Designing a nanobody against a PadR-domain protein

How can one binder suit a surface where acidic and basic side chains lie beside nonpolar patches and exposed backbone? That is the problem at this site, which spans strands, loops and helices of a PadR N-terminal domain-containing transcription regulator from Steroidobacteraceae. All structures and outcomes here are computed, so each verdict comes from a prediction and not from an assay.

Target sequence: MKRQHLSQTELMVMLAILRLGREAYGVPIADEIDKRTGRELAIGVVYSTLGRLEEDALVRSETGEATAARGGRAKTYFELTAKGLKQVRETQRSLQSLWNGIPQLRSDSA

Starting nanobody: QVQLVESGGGPVEAGGSLRLSCAASGRTADQYSLAWFRQAPGKEREFLSVLFRRSGRASIADSVKGRFTMSRDPAKITVYLQMNGLKPEDTAVYYCAALPIEIYDDTGEESLYSDWGQGTQVTVSS

Folding the sequences together gives this model.
Amino acid sequence: MKRQHLSQTELMVMLAILRLGREAYGVPIADEIDKRTGRELAIGVVYSTLGRLEEDALVRSETGEATAARGGRAKTYFELTAKGLKQVRETQRSLQSLWNGIPQLRSDSA
Amino acid sequence: QVQLVESGGGPVEAGGSLRLSCAASGRTADQYSLAWFRQAPGKEREFLSVLFRRSGRASIADSVKGRFTMSRDPAKITVYLQMNGLKPEDTAVYYCAALPIEIYDDTGEESLYSDWGQGTQVTVSS
């Protein structure tokens, strides 16, 4: 059975999770995407994307420990599963294969 | 990266108990969840448990559920594996492994674990 490809939004959310580590929950995920790409995703889009990713077993949520610094409420963090990481790598590989050898896209750095 | 040192292994009689420790060190030691694996002679490495850093929740493999439990000292980067009701088939080298905090695993996919300890030998005699 052929694996469904990640949408651009799904890929961006998953990459943001990998970049953020400790702070991978809704608002920081949206902020990281905006910071890195200039794309402002509404927080509802981020959470709906996370829900679909979790339904497909590409990410998992974990509730962290409550702390006094956060008013006693635990945050829900998101982590990539093995399936999710594999899908990101496959998407990266496919895109790199397509990018390779396009003179109009060549960078001037070694 | 994170350095992991296991301790607490040794000989034990069947039915006995041991508590293994894994001490994590390094500048980024707090960026990892910690897991236990074991490898018996002539067998593939087997996942036993993981303790998730942010939640403190442990996931224990079915093969040892009820006999093994995992815990930690939140003030230190140390996790423990409490092994009760030990059997000769528990004889193995026990390894601590580090799972980056952004990655979820409860099945023991070894490629996800970035750092491994040297192992500590547990030998269960009848």

Residues are numbered sequentially along each chain, without an antibody numbering scheme. The nanobody meets the target mainly through its CDR2 and CDR3 loops. Each variant is made from the running best, initially the starting design, and compared with it.

1. What does R57K do in CDR2, where Arg57 forms a salt bridge with the target's Glu62 but lies near its like-charged Arg60? Computed binding stays about level, and the starting design remains the running best. Lys57 makes no lasting contact, while the binder's Ser55 now packs against Glu62. Losing an attraction and a repulsion together may roughly cancel.

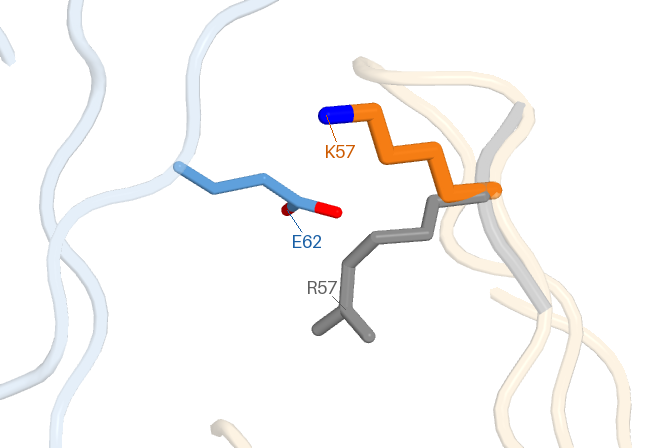
R57K beside the target's Glu62, with the old side chain gray, the new one orange and target residues blue. Dashes in these pictures mark polar contacts in a single prediction; the text goes by what most predictions agree on, which may be fewer bonds.

2. In CDR2, Arg53 has no stable contact. Arg54 hydrogen-bonds to the backbone of the target's Gly21, Arg22 and Glu65, packs against Tyr77 and forms a salt bridge with Glu79. What follows from R53Q with R54L? The predicted effect is neutral, and the pair is not kept. Gln53 grazes Arg22, while Leu54 lies against Arg22 and Tyr77 and retains the backbone bond to Glu65. Nonpolar packing may offset the lost polar contacts.

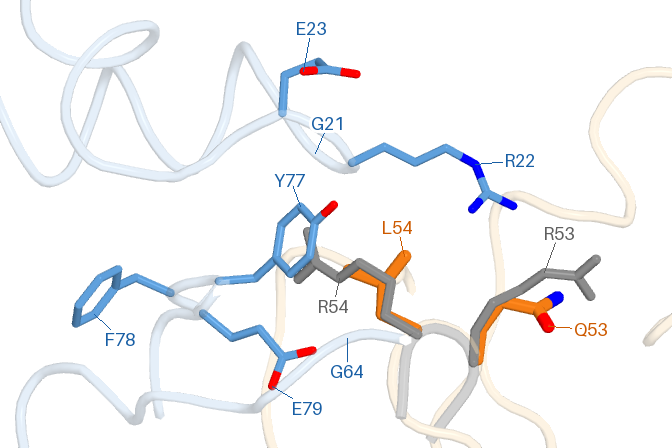
R53Q and R54L, with the target's Gly21, Arg22, Tyr77 and Glu79.

3. Ile103 in CDR3 lightly touches the target's Leu18, Glu79, Leu80 and Leu85. How does I103L compare? It is predicted to bind better and becomes the running best. Leu103 only brushes Leu18, Glu79 and Leu80, but the binder's Glu109 gains packing on the target's Ala82. The local contacts explain little, though moving the side chain's branch away from the backbone may let the loop settle differently.

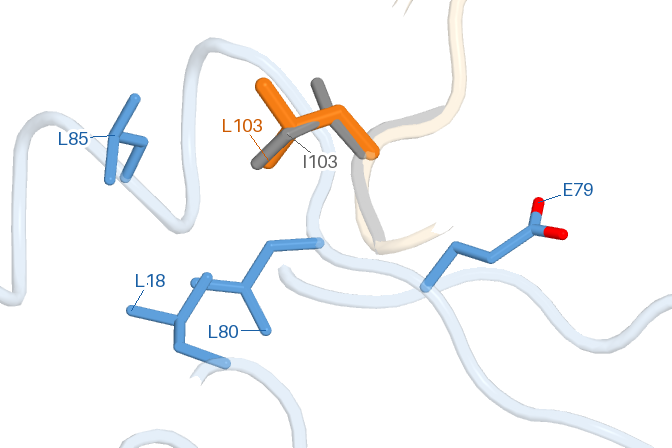
I103L among the target's Leu18, Glu79, Leu80 and Leu85.

4. Next to the lightly touching Leu103, Tyr104 packs against the target's Arg60 and Glu79 and makes a backbone hydrogen bond with Leu80. What happens with L103Y and Y104P? Computed binding goes down sharply, and the model cannot place the binder with confidence. Proline lacks a backbone NH and could disrupt the pairing with Leu80, while tyrosine may be too bulky at 103. The two effects cannot be separated.

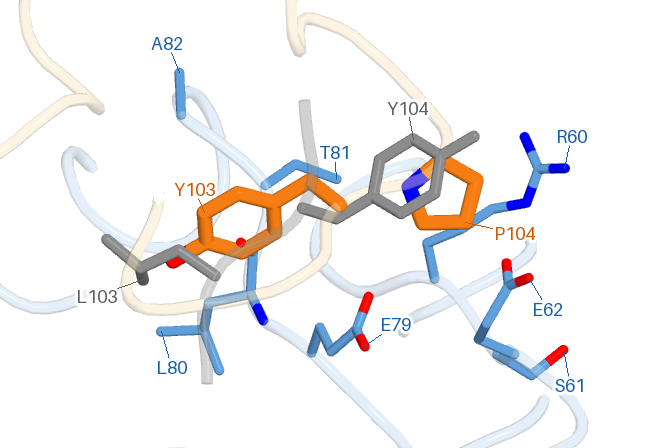
L103Y and Y104P overlaid on the earlier pose, near the target's Arg60, Glu79 and Leu80.

5. In CDR2, Ser55 hydrogen-bonds to the target's Glu62, and Gly56 grazes Glu65. How do S55K and G56Y fare? The variant underperforms in silico. Lys55 only skims Glu62 and Thr63, and Tyr56 skims Glu65. The binder's Phe52 loses its packing on Glu62, as does Tyr104 on Glu79. The larger side chains probably shift the loop, and a positive charge near a glutamate does not guarantee a salt bridge.

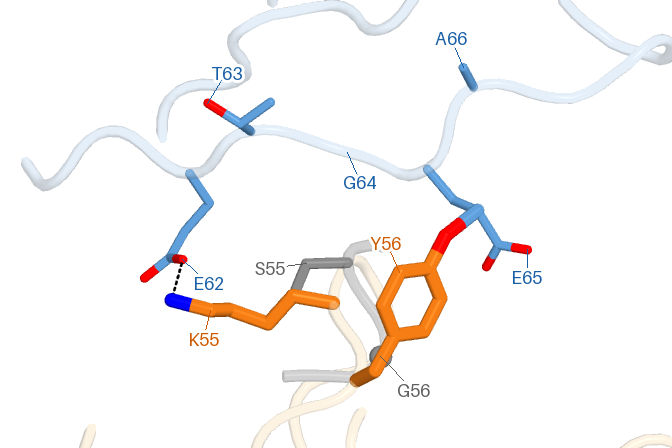
S55K and G56Y beside the target's Glu62, Thr63 and Glu65.

6. Leu112 in CDR3 rests on the target's Ala82, in a helix. What is the effect of L112F? The variant is expected to be a weaker binder. Phe112 reaches Thr81 and Leu85 as well as Ala82, but the binder's Glu109 loses its own contact with Ala82. The ring may crowd its neighbors, so touching more of the target need not mean fitting it better.

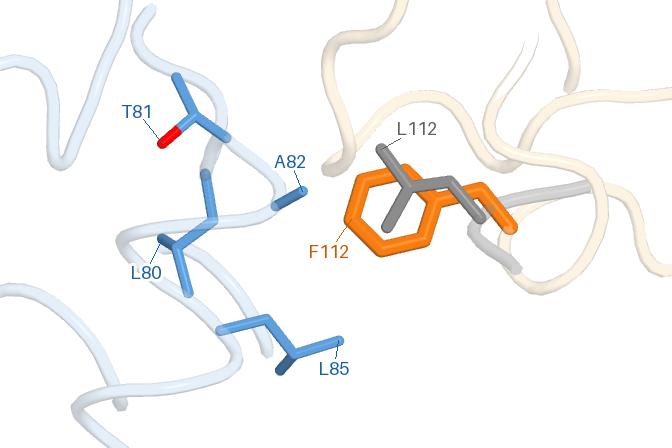
L112F against the target's Thr81, Ala82 and Leu85.

7. What comes of R54L with S55H, which replaces both the arginine linking the target's Gly21, Arg22, Glu65, Tyr77 and Glu79 and the serine bonded to Glu62? The predicted effect is strongly negative. Leu54 packs on Arg22 and Tyr77, this time without the backbone bond to Glu65. His55 lies against Glu62 and hydrogen-bonds to Glu79. The binder's Phe52 leaves Glu62, and its framework Lys76 loses a salt bridge with Glu65. Since R54L was tolerated in variant 2, histidine or the combination is the likelier cause.

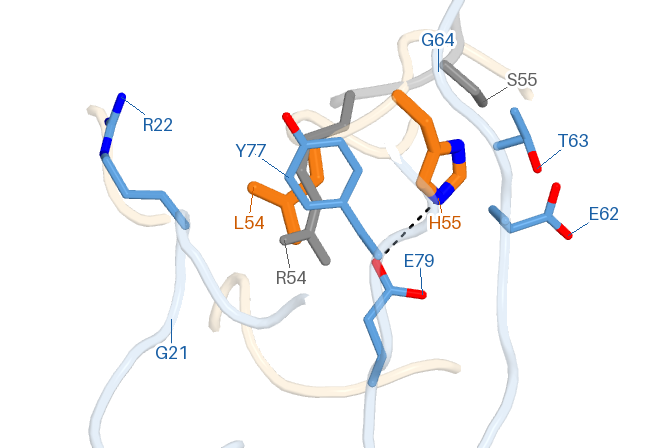
R54L and S55H, with the target's Arg22, Glu62, Tyr77 and Glu79.

8. How does the design respond to S55H with Y104N, where serine bonds to the target's Glu62 and tyrosine covers Arg60 and Glu79 while pairing with Leu80? It is predicted to bind far worse, and no reliable pose emerges. Asparagine has no ring to lay over the long charged side chains, but His55 also appeared in variant 7, so either replacement could be responsible.

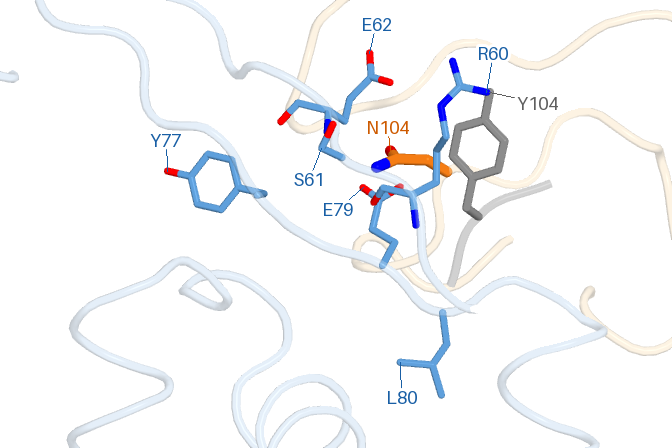
Y104N from this pair, overlaid on the earlier pose near the target's Arg60, Glu79 and Leu80.

9. Glu102 in CDR3 packs against the target's Leu18 and makes a backbone hydrogen bond with Leu80. What does E102G change? Computed binding goes down steeply. Gly102 keeps the backbone bond but has nothing to pack against Leu18. The side chain therefore seems to matter in its own right, and glycine may also loosen the loop.

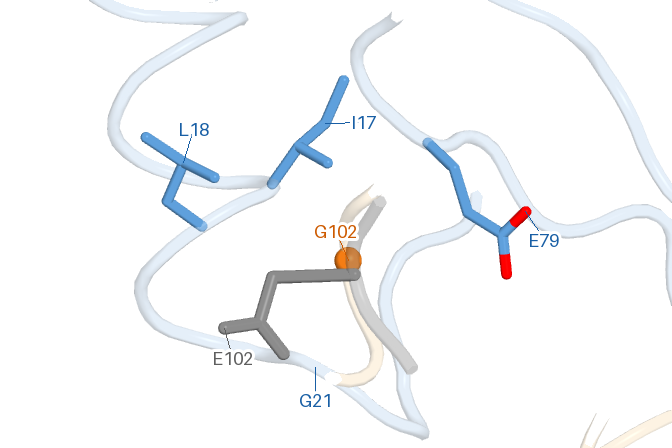
E102G near the target's Ile17, Leu18, Gly21 and Glu79.

10. Arg57 forms a salt bridge with the target's Glu62, whereas Asp106 in CDR3 has no persistent contact. What results from R57P with D106Y? The variant underperforms badly in silico, leaving its placement uncertain. The salt bridge was dispensable in variant 1, so a loop distorted by proline, or the added bulk and lost charge at 106, seems a likelier explanation.

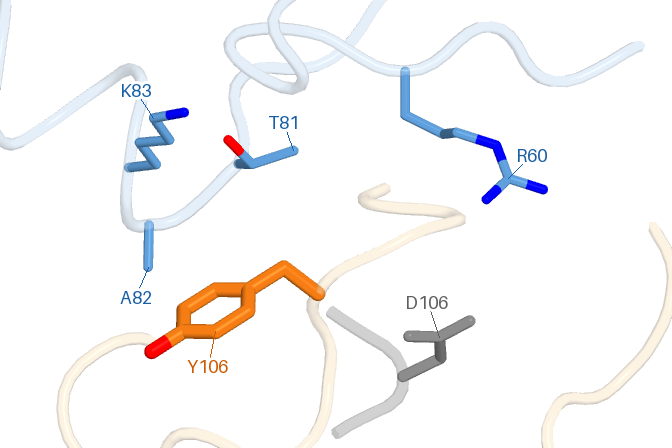
D106Y from this pair, overlaid on the earlier pose near the target's Arg60, Thr81, Ala82 and Lys83.

11. Leu103 brushes the target's Leu18, Glu79 and Leu80, and Tyr104 spans Arg60 and Glu79 while bonding to Leu80. How do L103H and Y104E compare? A much weaker binder is expected, with no dependable pose. Glu104 might attract Arg60, but it would also bring negative charge near the target's Glu62 and Glu79. His103 adds polarity beside leucines, and either change could contribute.

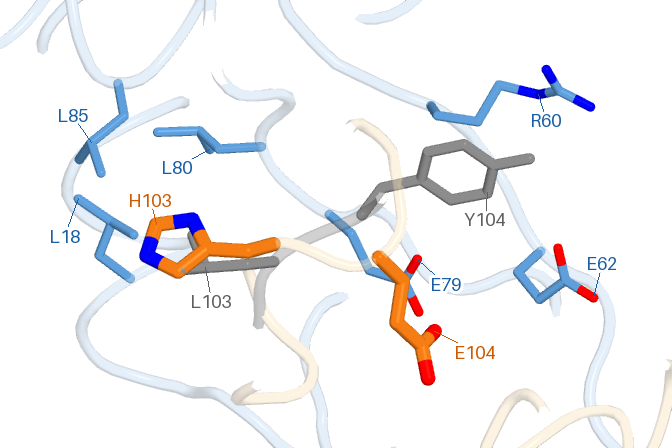
L103H and Y104E overlaid on the earlier pose, with the target's Leu18, Arg60, Glu62 and Glu79.

12. What does E102I do at the position that packs on the target's Leu18 and pairs with Leu80? The predicted effect is negative. Ile102 keeps both contacts and adds packing on Gly21. However, the binder's Ile101 loses Gly21, and Arg54 loses its hydrogen bond to the backbone of Arg22. A side chain that branches close to the backbone may displace these neighbors.

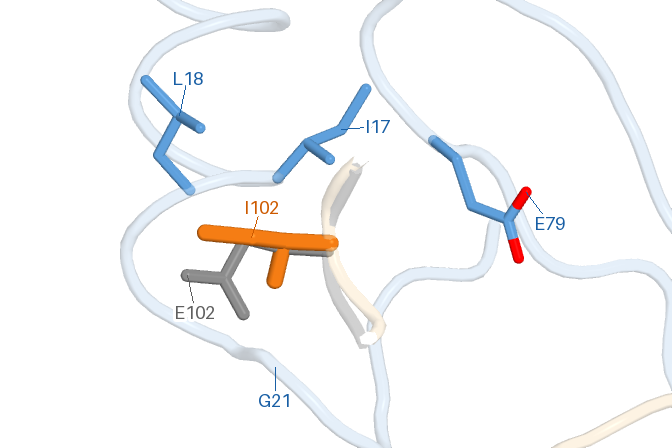
E102I beside the target's Leu18 and Gly21.

13. Leu103 makes only glancing contact with the target's Leu18, Glu79 and Leu80. What happens with L103A? Computed binding goes down greatly, and the complex is no longer modelled with confidence. Such light contacts hardly account for this. Leucine may fill space that supports the loop between residues 102 and 104, both of which bond to Leu80.

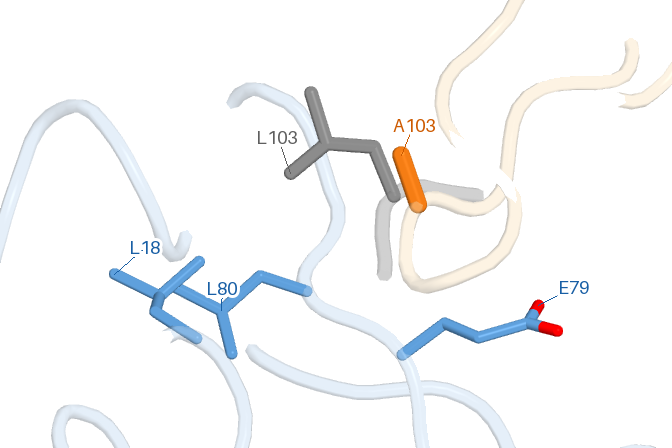
L103A overlaid on the earlier pose, near the target's Leu18, Glu79 and Leu80.

14. Ser55 and Arg57 both engage the target's Glu62, by a hydrogen bond and a salt bridge respectively. How do S55I and R57S fare? The pair is predicted to bind worse. Ile55 packs along Glu62, Thr63 and Gly64, Ser57 makes no lasting contact, and Arg54 gains packing on Glu79. Meanwhile the target's Glu65 loses its backbone bond with Arg54 and its salt bridges with the framework's Arg72 and Lys76. The new packing apparently fails to repay these polar losses.

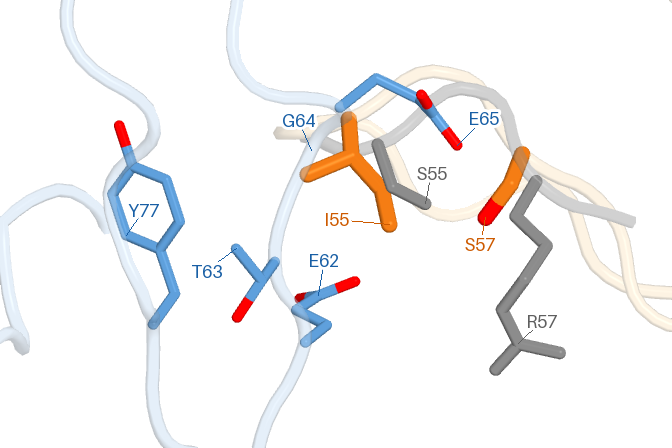
S55I and R57S along the target's Glu62, Thr63, Gly64 and Glu65.

15. Ile101 in CDR3 lies against the target's loop residues Gly21 and Arg22. What follows from I101Y? The variant underperforms in silico. Tyr101 keeps that packing and hydrogen-bonds to the backbone of Arg22, while the binder's Arg54 gives up its bond there and gains one to the backbone of Phe78. Tyrosine may be competing for a partner that was already well served.

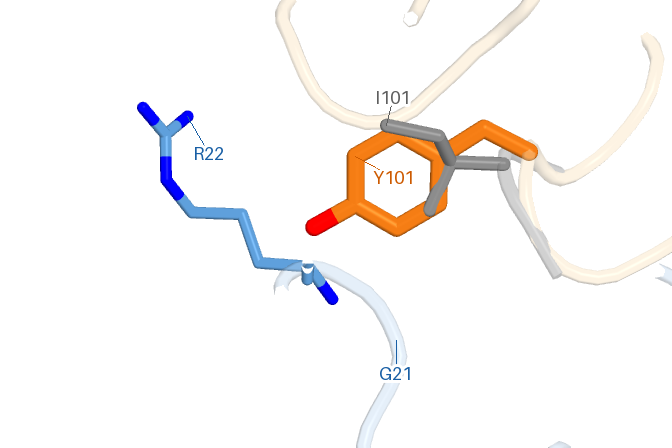
I101Y against the target's Gly21 and Arg22.

16. Phe52 in CDR2 packs on the target's Glu62, and Glu110 in CDR3 has no stable contact. What do F52S and E110L do? Computed binding goes up, and this variant becomes the running best. Ser52 hydrogen-bonds to Glu62, Arg54 gains packing on Glu79, and Leu110 still makes no lasting contact. A hydroxyl plausibly suits the carboxylate better than a nonpolar ring does, though an indirect contribution from E110L cannot be excluded.

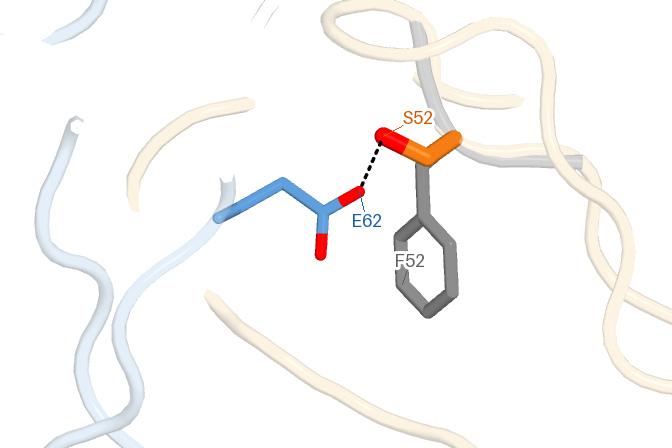
F52S from this pair, beside the target's Glu62.

17. What is the effect of L112E, where leucine packs on the target's Ala82? The variant is expected to be a far weaker binder, and its pose cannot be trusted. A carboxylate probably pays heavily for shedding water beside the nonpolar Ala82 and Leu85.

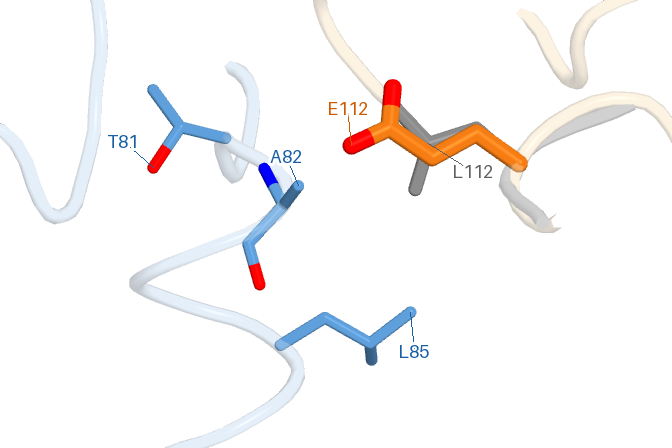
L112E overlaid on the earlier pose, near the target's Thr81, Ala82 and Leu85.

18. Glu102 packs on the target's Leu18, Tyr104 now both packs on and hydrogen-bonds to Arg60, and each pairs with the backbone of Leu80. How do E102Q and Y104H compare? The variant outperforms the running best in silico and takes its place. Both bonds to Leu80 survive. Gln102 packs on Leu18 and Gly21 and hydrogen-bonds to the backbone of Leu18, plausibly because an amide can donate to a carbonyl where a carboxylate cannot. His104 packs on Arg60 and Glu79 and hydrogen-bonds to Glu79. Neither replacement is tested alone, so the credit belongs to the pair.

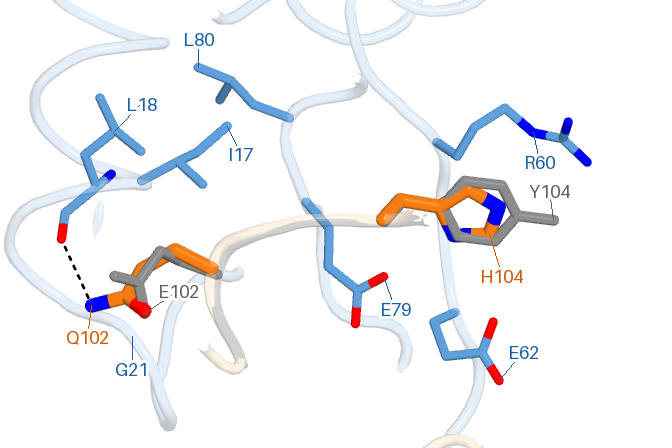
E102Q and Y104H, with the target's Leu18, Gly21, Arg60, Glu79 and Leu80.

This last variant is the overall best, carrying F52S, E102Q, I103L, Y104H and E110L. It is predicted to bind far better than the starting design, with a confidently modelled interface.

Final nanobody: QVQLVESGGGPVEAGGSLRLSCAASGRTADQYSLAWFRQAPGKEREFLSVLSRRSGRASIADSVKGRFTMSRDPAKITVYLQMNGLKPEDTAVYYCAALPIQLHDDTGELSLYSDWGQGTQVTVSS

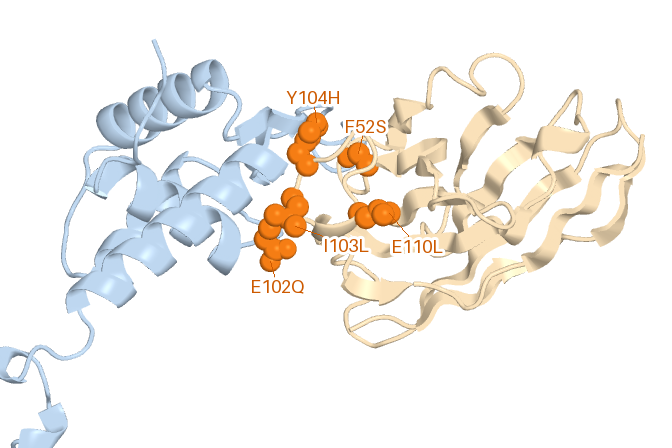
The final complex, with the target pale blue, the binder pale orange and the side chains that differ from the start as orange spheres.

The predictions favor a CDR3 that pairs with the backbone of the target's Leu80 through positions 102 and 104. Position 102 suits a long, unbranched polar side chain that can pack on Leu18, and 104 suits a ring that can hydrogen-bond while covering Arg60 and Glu79. The best combination seen is glutamine with histidine. Medium-sized aliphatic residues are favored around them: isoleucine at 101 against the target's Gly21 and Arg22, leucine at 103 by Leu85, and leucine at 112 on Ala82.

In CDR2, the best design offers the target's Glu62 small hydroxyl side chains at 52 and 55. Its Arg54 links the Gly21 loop to Glu79, and framework Arg72 and Lys76 meet Glu65, although leucine at 54 and lysine at 57 are each tolerated in one variant.

The predictions argue against truncating 102 or 103, isoleucine at 102, aromatic bulk at 101 or 112, and an acid at 112. Larger residues at 55, proline at 57 or 104, and non-aromatic residues at 104 also look unfavorable, though that evidence comes only from paired replacements. Throughout this site, a new contact tends to disappoint when it costs neighboring residues theirs.